# Building an antibody interface on the DUF7508 domain-containing protein

The target is the DUF7508 domain-containing protein from Candidatus Bathyarchaeota archaeon.

Target sequence: MVLVIKTLKTYTKEIVGKETNNFGCYELLATTVNVHYIGEGKVRDQLLSHFNGGNAPCPGTKFYRVEYTGSKEKAVQKQNALLKAYEKKYGRLPKYNQKKHA

Starting antibody Fv (H: heavy chain, L: light chain, each numbered sequentially): VH: QVQLVQSGAEVKKPGSSVKVSCRASGGTFRRYVISWVRQAPGQGLEWMGGILPQVNEAHYAQKFQGRVTITADASTSTAYMELSSLRSEDTAVYYCARDLQPYTTLLPDNYGVLAYWGQGTLVTVSS VL: AIRMTQSPSSVSASVGDRVTITCRASQSIKSYLAWYQQKPGKAPKLLIYSASTLQSGVPSRFSGSGSGTDFTLTISSLQPEDFATYYCQQYFQLPLTFGPGTKVDIK

In silico complex, binder last:
Amino acid sequence: MVLVIKTLKTYTKEIVGKETNNFGCYELLATTVNVHYIGEGKVRDQLLSHFNGGNAPCPGTKFYRVEYTGSKEKAVQKQNALLKAYEKKYGRLPKYNQKKHA
Amino acid sequence: QVQLVQSGAEVKKPGSSVKVSCRASGGTFRRYVISWVRQAPGQGLEWMGGILPQVNEAHYAQKFQGRVTITADASTSTAYMELSSLRSEDTAVYYCARDLQPYTTLLPDNYGVLAYWGQGTLVTVSS
Amino acid sequence: AIRMTQSPSSVSASVGDRVTITCRASQSIKSYLAWYQQKPGKAPKLLIYSASTLQSGVPSRFSGSGSGTDFTLTISSLQPEDFATYYCQQYFQLPLTFGPGTKVDIK
């Protein structure tokens, strides 16, 4: 298995605006040690939706990283793998991946 | 081949500040967390905080929050730790240490495994 | 913060002895445990990470075991260069925390 090291980026509209809108999997981080959302989809659209005022805000996000997957199916598979790894370590889903029941 | 070289010993008065440097070589500076660990004479090891130079994000142990500032300069591959409002109990050897593996955010991982250490910097605080 | 304890605090031993040091975490840290050796006047040296994985260049007489809260460092046949203080350290979560150390002295 080849380990891919992904560059962590600052979560600003300027930096996010430079992403392509291809399918991928991404992480939102409150700190370099606190992943609080793991998502997939068309990366630029998805990342923009998580700013305040977006369709799915994730307050407190300071950083993100992305893996472009080439297809929606691979993006979903990668998201599921990352969520399982997170849950194995912490016994719960990331803060913003938890379902809301109201 | 990974080497961390720290600045020299310092003698400080109570109430002053100290800034210790840690120059790294033998690897990609930006991708590895640098931690600061201190050891008072005859005592154990105490983690103070660490920084990821890639995004210049630092974390601190609660005990030092507000008194310690950890920074990094990627252009010189150097990390710094500044401790303010010094007291006699801050007399210690201060170490920098680099993580074994480059930073990733996903588990499982070995972040916090302090594989490479500087030689230490003795800071003596006396009146 | 996760508290780490070690037992014994010190041990006197002879060259060739089997030395066992235990480390206990205040909560499960799974296998996120490292062991360090420190000689007087020197920086700590990483011996073991992931509870049982030897760092490159560490002699095979060192071994680690355990998971969850209880961990053991074993030196199968103590050598003259092994007289030192040994620390465990958890890296399951921040803040990183160390055990108080175990001093291995010559008998």

Every structure and binding effect described here was computed, not measured in a laboratory.

## 1. H:V55R/H:E57G/H:L106I

Two of these changes sat in CDR-H2 and one in CDR-H3. In the starting design, H:Val55 lay against target Leu8 and Phe63, H:Glu57 against target Thr32 and Phe63, and H:Leu106 against target Leu82.

The triple mutant was predicted to be strongly damaging, so the starting design remained the working design. The model could not place the mutant reliably, which leaves no new contacts to read. One plausible contributor is H:Arg55, which brought a charge to a spot where valine had met nonpolar side chains, but the three changes were not separated.

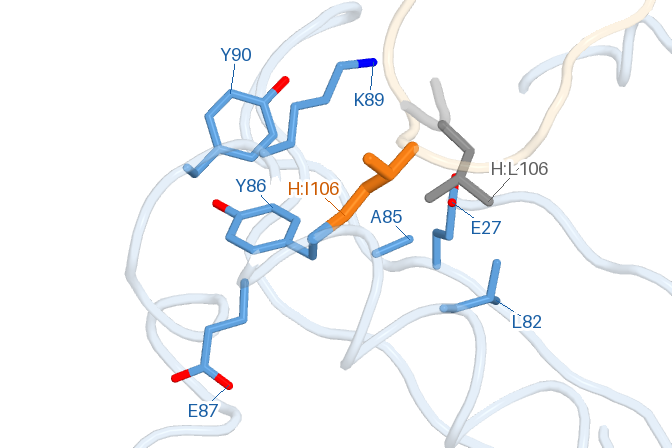
Close-up of H:L106I near target Leu82, Ala85 and Tyr86, with the old side chain in gray, the new one in orange and target residues in blue. Throughout, dashed lines are the polar contacts of just the one model drawn; the text follows the consensus of the predictions, so the two can differ.

## 2. H:E57H/H:P102Y/H:T105W

H:Glu57 again started against target Thr32 and Phe63. In CDR-H3, H:Pro102 touched target Ile5, while H:Thr105 hydrogen-bonded to target Glu27 and Arg65 and also met Leu29 and Val35.

This combination was predicted to be strongly deleterious, and none of it was kept. Its modelled pose was too uncertain to interpret. H:Trp105 may have been a problem, since it replaced a small, polar, hydrogen-bonding side chain with a very large one. The other two changes could also have contributed.

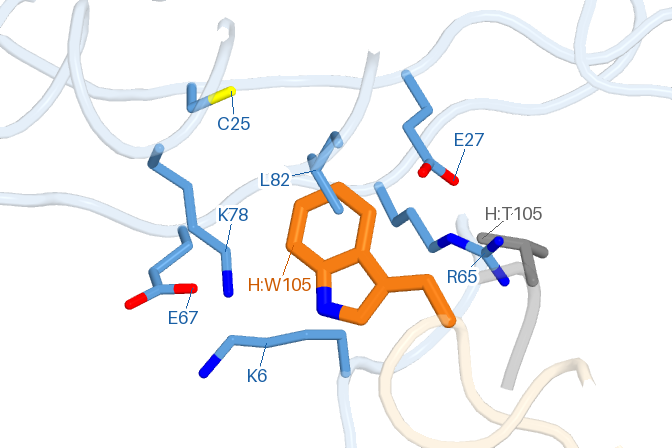
Close-up of H:T105W with target Glu27, Arg65 and Leu82 among the residues drawn.

## 3. H:L106F/H:L107F/H:D109Y

All three changes fell in CDR-H3. H:Leu106 rested on target Leu82, H:Leu107 made only slight contact with target Ala85, and H:Asp109 did little more than graze target Lys89.

Together they were predicted to be beneficial, and all three were carried into the working design. H:Phe106 now reached target Lys6, Tyr26, Glu27, Arg65, Val66, Glu67, Lys78 and Leu82. H:Phe107 covered Ala85, Tyr86, Lys89 and Tyr90, and its backbone hydrogen-bonded to Glu27. H:Tyr109 had only a faint contact with Val35. L:Phe92 gained a backbone hydrogen bond to target Lys89, while H:Pro102 lost Ile5 and H:Thr105 lost its bonds to Glu27 and Arg65. The larger aromatic side chains probably helped by covering more of the target, though the gain belongs to the trio.

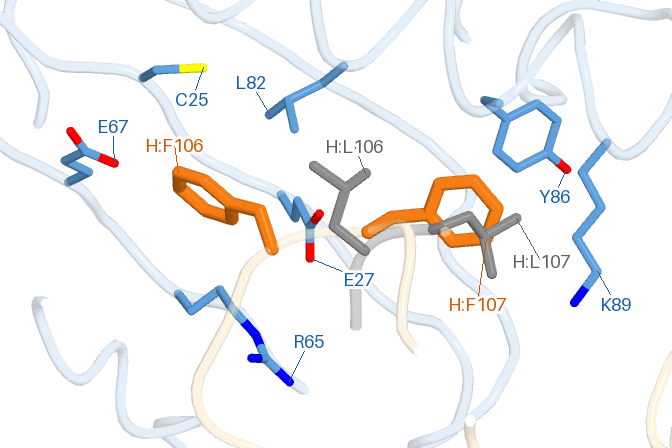
Close-up of H:L106F and H:L107F beside target Glu27, Leu82, Tyr86 and Lys89.

## 4. H:L52W/H:F107V

H:Leu52, in CDR-H2, touched target Thr32. H:Phe107 held the contacts just described with Ala85, Tyr86, Lys89 and Tyr90, plus its backbone bond to Glu27.

The pair was predicted to be damaging, and the working design did not change. H:Trp52 met both Thr32 and Val33. H:Val107 kept the backbone bond but touched only Leu82 and Tyr86, and H:Tyr103 lost its contact with Thr32. The smaller valine likely gave up useful coverage, although the effect of tryptophan at 52 cannot be separated from it.

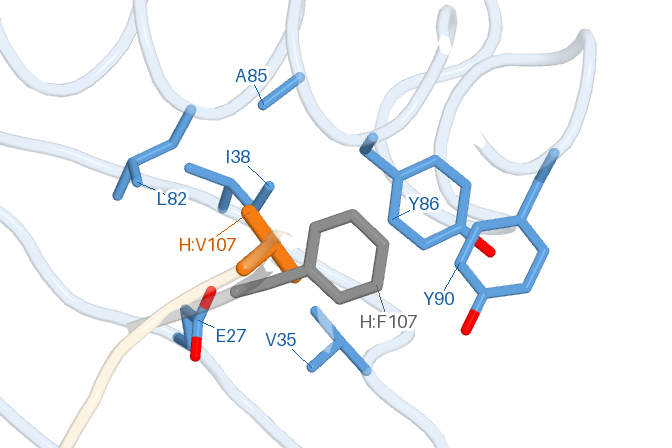
Close-up of H:F107V with target Leu82, Ala85, Tyr86 and Tyr90.

## 5. H:F106L

This single change returned position 106 to leucine while keeping H:Phe107 and H:Tyr109. H:Phe106 had been touching eight target residues, from Lys6 to Leu82.

Leucine was predicted to be deleterious here, so phenylalanine stayed. H:Leu106 retained only Glu27, Arg65 and Leu82. A new hydrogen bond from H:Tyr109 to Arg65 did not make up the difference. Because nothing else was altered, the loss can be assigned to this position, and the likely reason is leucine's smaller, non-aromatic side chain.

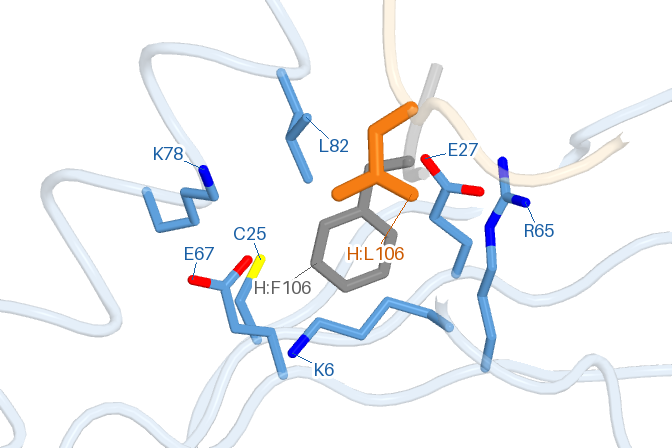
Close-up of H:F106L with target Lys6, Glu27, Arg65 and Leu82 among the residues drawn.

## 6. H:L52F

Position 52 was altered again, this time alone. H:Leu52 still had target Thr32 as its one contact.

Phenylalanine was predicted to be advantageous and joined the working design. It touched Thr32 and Val33, even as H:His59 lost its packing against Thr31 and H:Tyr103 lost Thr32. The larger nonpolar ring probably suits Val33. H:Trp52 had reached the same two residues within a losing pair, so the contacts alone do not rank the two aromatics.

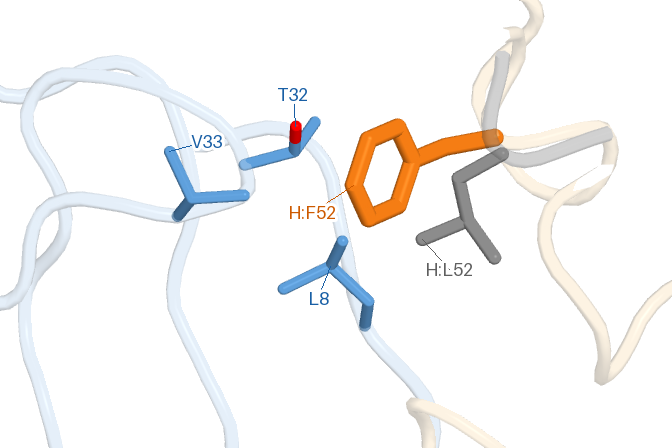
Close-up of H:L52F with target Leu8, Thr32 and Val33.

## 7. H:T104W

H:Thr104 lies in CDR-H3, where its backbone and that of target Lys6 were hydrogen-bonded to each other. Its side chain had no listed contact.

The mutant was predicted to be neutral, and threonine was retained. The backbone bond survived, and H:Trp104 added contacts with Ile5 and Thr7. Why this extra contact brought no predicted gain is not clear from the interface.

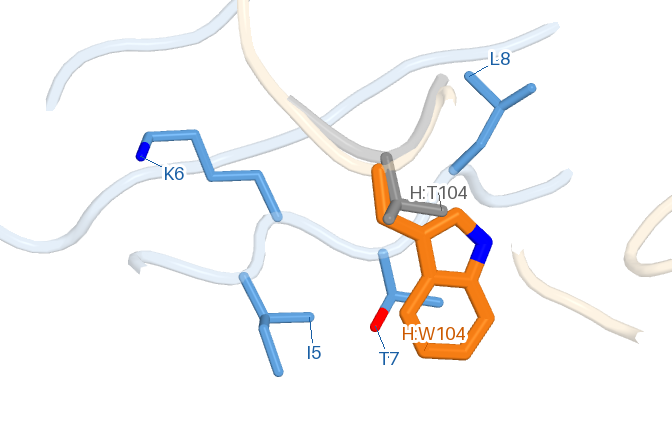
Close-up of H:T104W with target Ile5, Lys6, Thr7 and Leu8.

## 8. H:F106Y/H:Y111S

In the working design, H:Phe106 now also touched target Cys25, in addition to its earlier partners. H:Tyr111, further along CDR-H3, lay against target Val33.

The pair was predicted to be strongly damaging and was not adopted. No dependable pose came out of the model, so the contacts cannot explain the drop. Serine removes the aromatic ring that had met Val33, while tyrosine adds a polar hydroxyl at 106. Either change could matter.

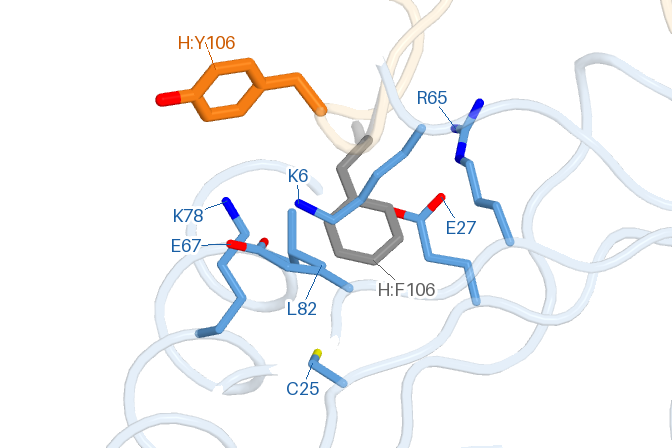
Close-up of H:F106Y with target Cys25, Glu27, Arg65 and Leu82 among the residues drawn.

## 9. H:F106G

Here H:Phe106, with its nine target contacts, was replaced by glycine and nothing else was altered.

The change was predicted to be severely deleterious, and phenylalanine stayed in place. The mutant's placement on the target was unreliable. Glycine has no side chain to fill the space left by the ring, which is the probable cause. The predicted loss was larger than that for leucine at the same position.

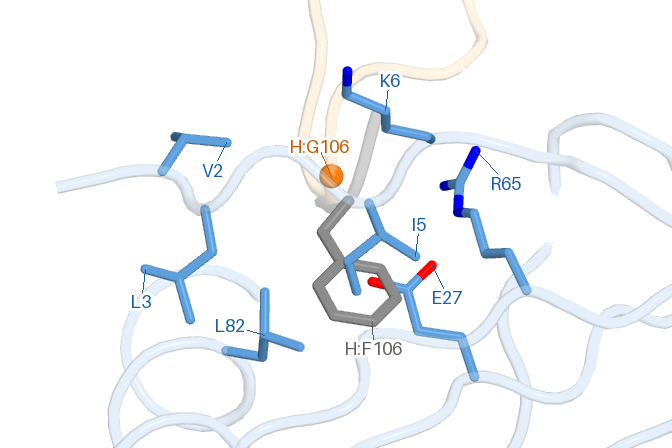
Close-up of H:F106G with target Lys6, Glu27, Arg65 and Leu82 among the residues drawn.

## 10. H:T104H/H:G112F

H:Thr104 still contributed its backbone bond with target Lys6. H:Gly112, near the end of CDR-H3, had no lasting contact with the target.

The pair was predicted to be beneficial, and both changes were carried forward. H:His104 kept the backbone bond, touched Lys6, Thr7 and Leu8, and used its side chain to hydrogen-bond to the backbone of Leu8. H:Phe112 settled against Val33. H:Tyr109 gained a hydrogen bond to Glu27 and contact with Val35, while H:Tyr111 exchanged Val33 for a hydrogen bond to Arg65. The added polar and aromatic contacts probably both helped, but their shares are unknown.

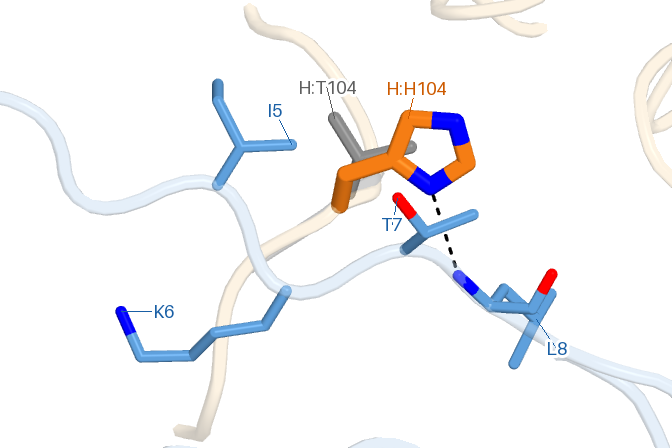
Close-up of H:T104H with target Ile5, Lys6, Thr7 and Leu8.

## 11. H:E57T/H:F106R

H:Glu57 touched target Thr32 and Phe63, and H:Phe106 occupied its broad site between Lys6 and Leu82.

This mutant was predicted to be strongly damaging, leaving the working design as it was. Its pose could not be trusted. Arginine replaces an aromatic ring with a positive charge near Lys6, Arg65 and Lys78, a likely difficulty even with Glu27 and Glu67 close by. The effect of H:Thr57 remains unresolved.

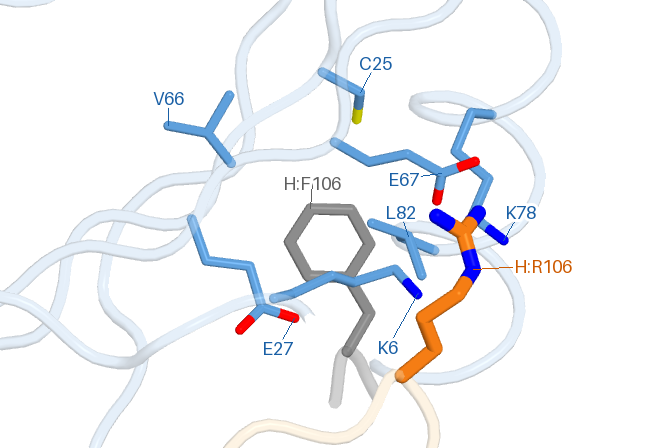
Close-up of H:F106R, laid onto the earlier design's pose, with target Lys6, Glu27, Glu67 and Lys78 among the residues drawn.

## 12. H:R31D/H:Q54N/H:H104L

H:Arg31, in CDR-H1, had only a marginal contact with target Ile5. H:Gln54, in CDR-H2, lay against Thr7. H:His104 had its contacts with Lys6, Thr7 and Leu8.

The trio was predicted to be advantageous, and all three changes entered the working design. H:Asp31 made no lasting contact. The side chain of H:Asn54 hydrogen-bonded to the backbone of Leu8, and H:Leu104 met Ile5 while keeping the backbone bond with Lys6. H:Tyr109 gained Leu29 but lost its packing against Arg65, and H:Tyr111 regained Val33. Leucine's nonpolar match to Ile5 may have helped, but tryptophan had also reached Ile5 without a gain, so this is at most part of the explanation.

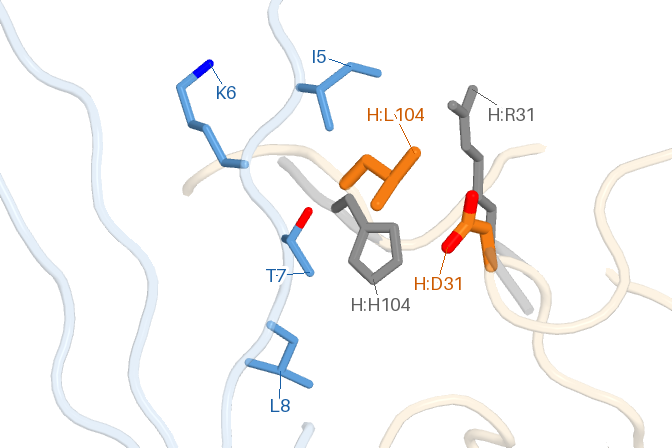
Close-up of H:H104L and H:R31D with target Ile5, Lys6, Thr7 and Leu8.

## 13. H:N54L/H:L104Q/L:F92E

H:Asn54 and H:Leu104 held the contacts just described. On the light chain, L:Phe92 in CDR-L3 lay against target Lys89 and Tyr90, with a backbone hydrogen bond to Lys89.

The combination was predicted to be strongly deleterious and was set aside. H:Leu54 only skimmed Thr7 and Leu8. H:Gln104 touched Ile5 and Thr7, kept the Lys6 bond and gained a side-chain bond to the Leu8 backbone. L:Glu92 lost all steady contact, H:Phe106 lost Cys25 and H:Tyr109 lost Leu29. Losing the aromatic ring at L:92 is a reasonable suspect, but the trial does not isolate it.

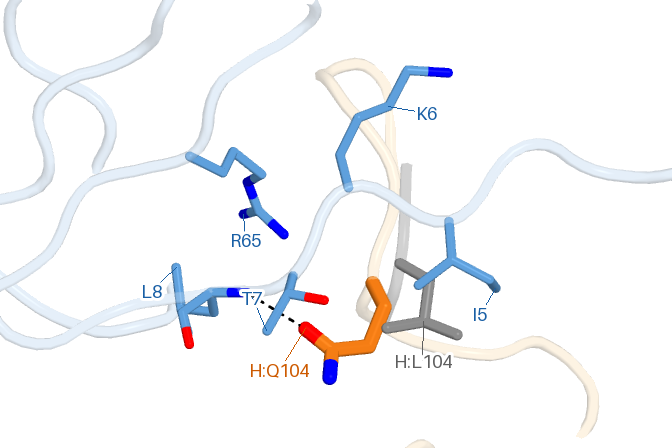
Close-up of H:L104Q with target Ile5, Lys6, Thr7, Leu8 and Arg65.

## 14. H:N54D/H:F106L/H:F112E

H:Asn54 bonded to the Leu8 backbone, H:Phe106 filled its large site, and H:Phe112 rested on target Val33.

Together the changes were predicted to be strongly damaging, and none was retained. The model gave no trustworthy arrangement. H:Leu106 had already been unfavorable alone, though less severely, so its smaller side chain probably accounts for part of the loss. The remainder cannot be divided between H:Asp54 and H:Glu112.

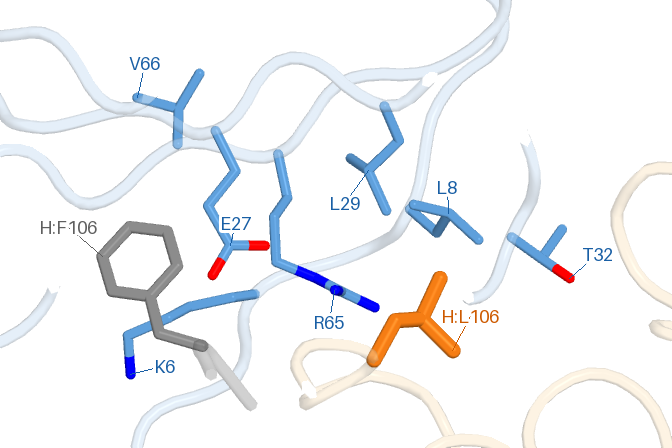
Close-up of H:F106L, laid onto the earlier design's pose, with target Lys6, Glu27, Arg65 and Val66 among the residues drawn.

## 15. H:L104R/H:F106Y/L:F92M

H:Leu104 touched target Ile5, H:Phe106 its usual nine residues, and L:Phe92 both Lys89 and Tyr90.

The mutant was predicted to be strongly deleterious, so the working design stood. Its binding pose was again unclear. H:Arg104 would put a positive charge beside nonpolar Ile5 and close to Lys6, which may be unfavorable. The individual effects of H:Tyr106 and L:Met92 stay open.

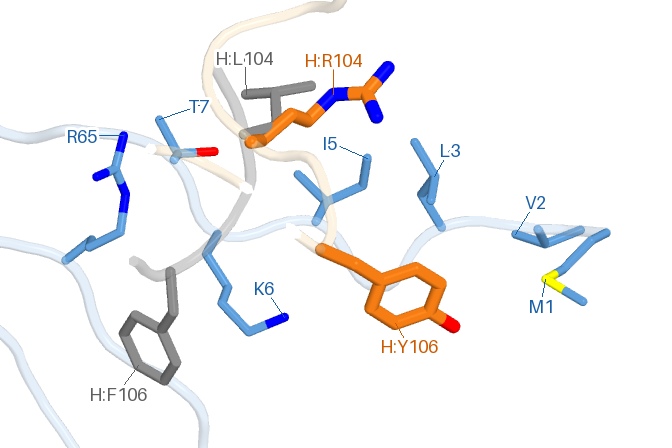
Close-up of H:F106Y and H:L104R, laid onto the earlier design's pose, with target Ile5, Lys6, Thr7 and Arg65 among the residues drawn.

## 16. H:Y103D

H:Tyr103, in CDR-H3, lay against target Leu8, and its backbone hydrogen-bonded to Arg65. It was the only residue altered.

Aspartate was predicted to be strongly damaging, and tyrosine was kept. H:Asp103 had no lasting contact. H:Thr105 lost its backbone bond to Arg65, and H:Tyr109 lost its bond to Glu27 and its contact with Leu29. A new contact between H:Pro108 and Ala85 did not compensate. A small, charged side chain is probably a poor substitute for an aromatic one against Leu8.

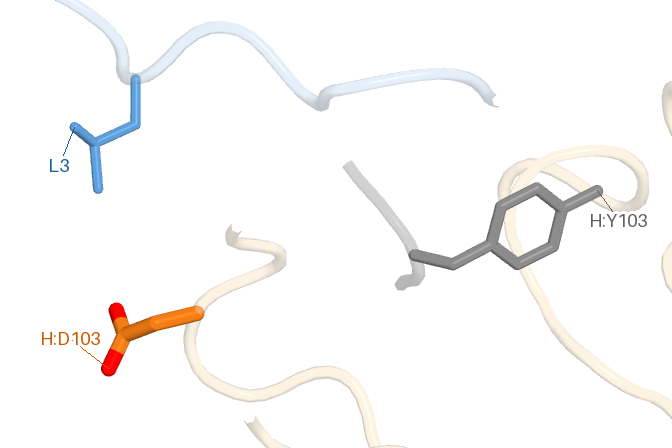
Close-up of H:Y103D, with the old binder laid onto the new pose and target Leu3 drawn.

## The final design

Final antibody Fv: VH: QVQLVQSGAEVKKPGSSVKVSCRASGGTFRDYVISWVRQAPGQGLEWMGGIFPNVNEAHYAQKFQGRVTITADASTSTAYMELSSLRSEDTAVYYCARDLQPYLTFFPYNYFVLAYWGQGTLVTVSS VL: AIRMTQSPSSVSASVGDRVTITCRASQSIKSYLAWYQQKPGKAPKLLIYSASTLQSGVPSRFSGSGSGTDFTLTISSLQPEDFATYYCQQYFQLPLTFGPGTKVDIK

The best design was the mutant from trial 12. It carries H:R31D/H:L52F/H:Q54N/H:T104L/H:L106F/H:L107F/H:D109Y/H:G112F relative to the start, and was predicted to bind far better, with a confident modelled interface.

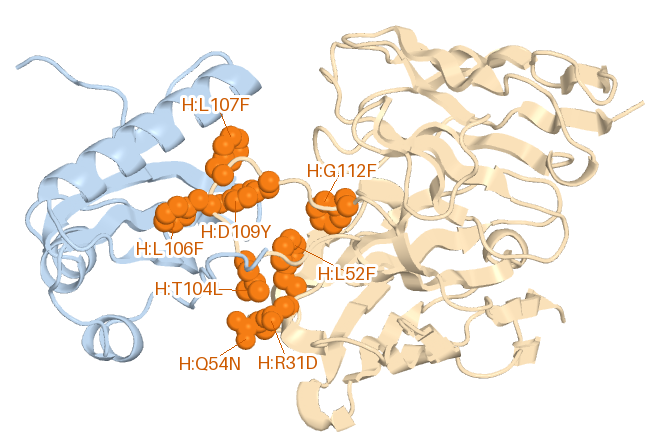
The whole final complex, with the target in pale blue, the binder in pale orange and the side chains that differ from the start as orange spheres.

## What this target wants from a binder

The predictions favor a CDR-H3 rich in aromatic side chains. Position H:106 has the clearest case: phenylalanine outperformed leucine and glycine in isolated changes, and tyrosine and arginine appeared only in losing combinations. H:Tyr103 is also well supported, since aspartate there failed alone. Phenylalanine at H:107 and H:112 and tyrosine at H:109 arrived in successful groups, so their separate contributions are less certain.

At H:104, a backbone bond to target Lys6 persisted in every readable pose. Leucine is the current choice, tryptophan was neutral against threonine, and glutamine and arginine appeared only in losing combinations.

In CDR-H2, phenylalanine at H:52 is favored by an isolated change. Asparagine at H:54 offers a side-chain bond to the Leu8 backbone, though its benefit was never isolated. Keeping H:Val55 and H:Glu57 is prudent, because every replacement tried there belonged to a losing group. On the light chain, the same caution applies to L:Phe92, which covers Lys89 and Tyr90.

What to avoid, then, is shrinking H:106 or placing aspartate at H:103. New charges at H:55, H:104, H:106 and H:112 also deserve suspicion, but those warnings come from combined changes and remain tentative.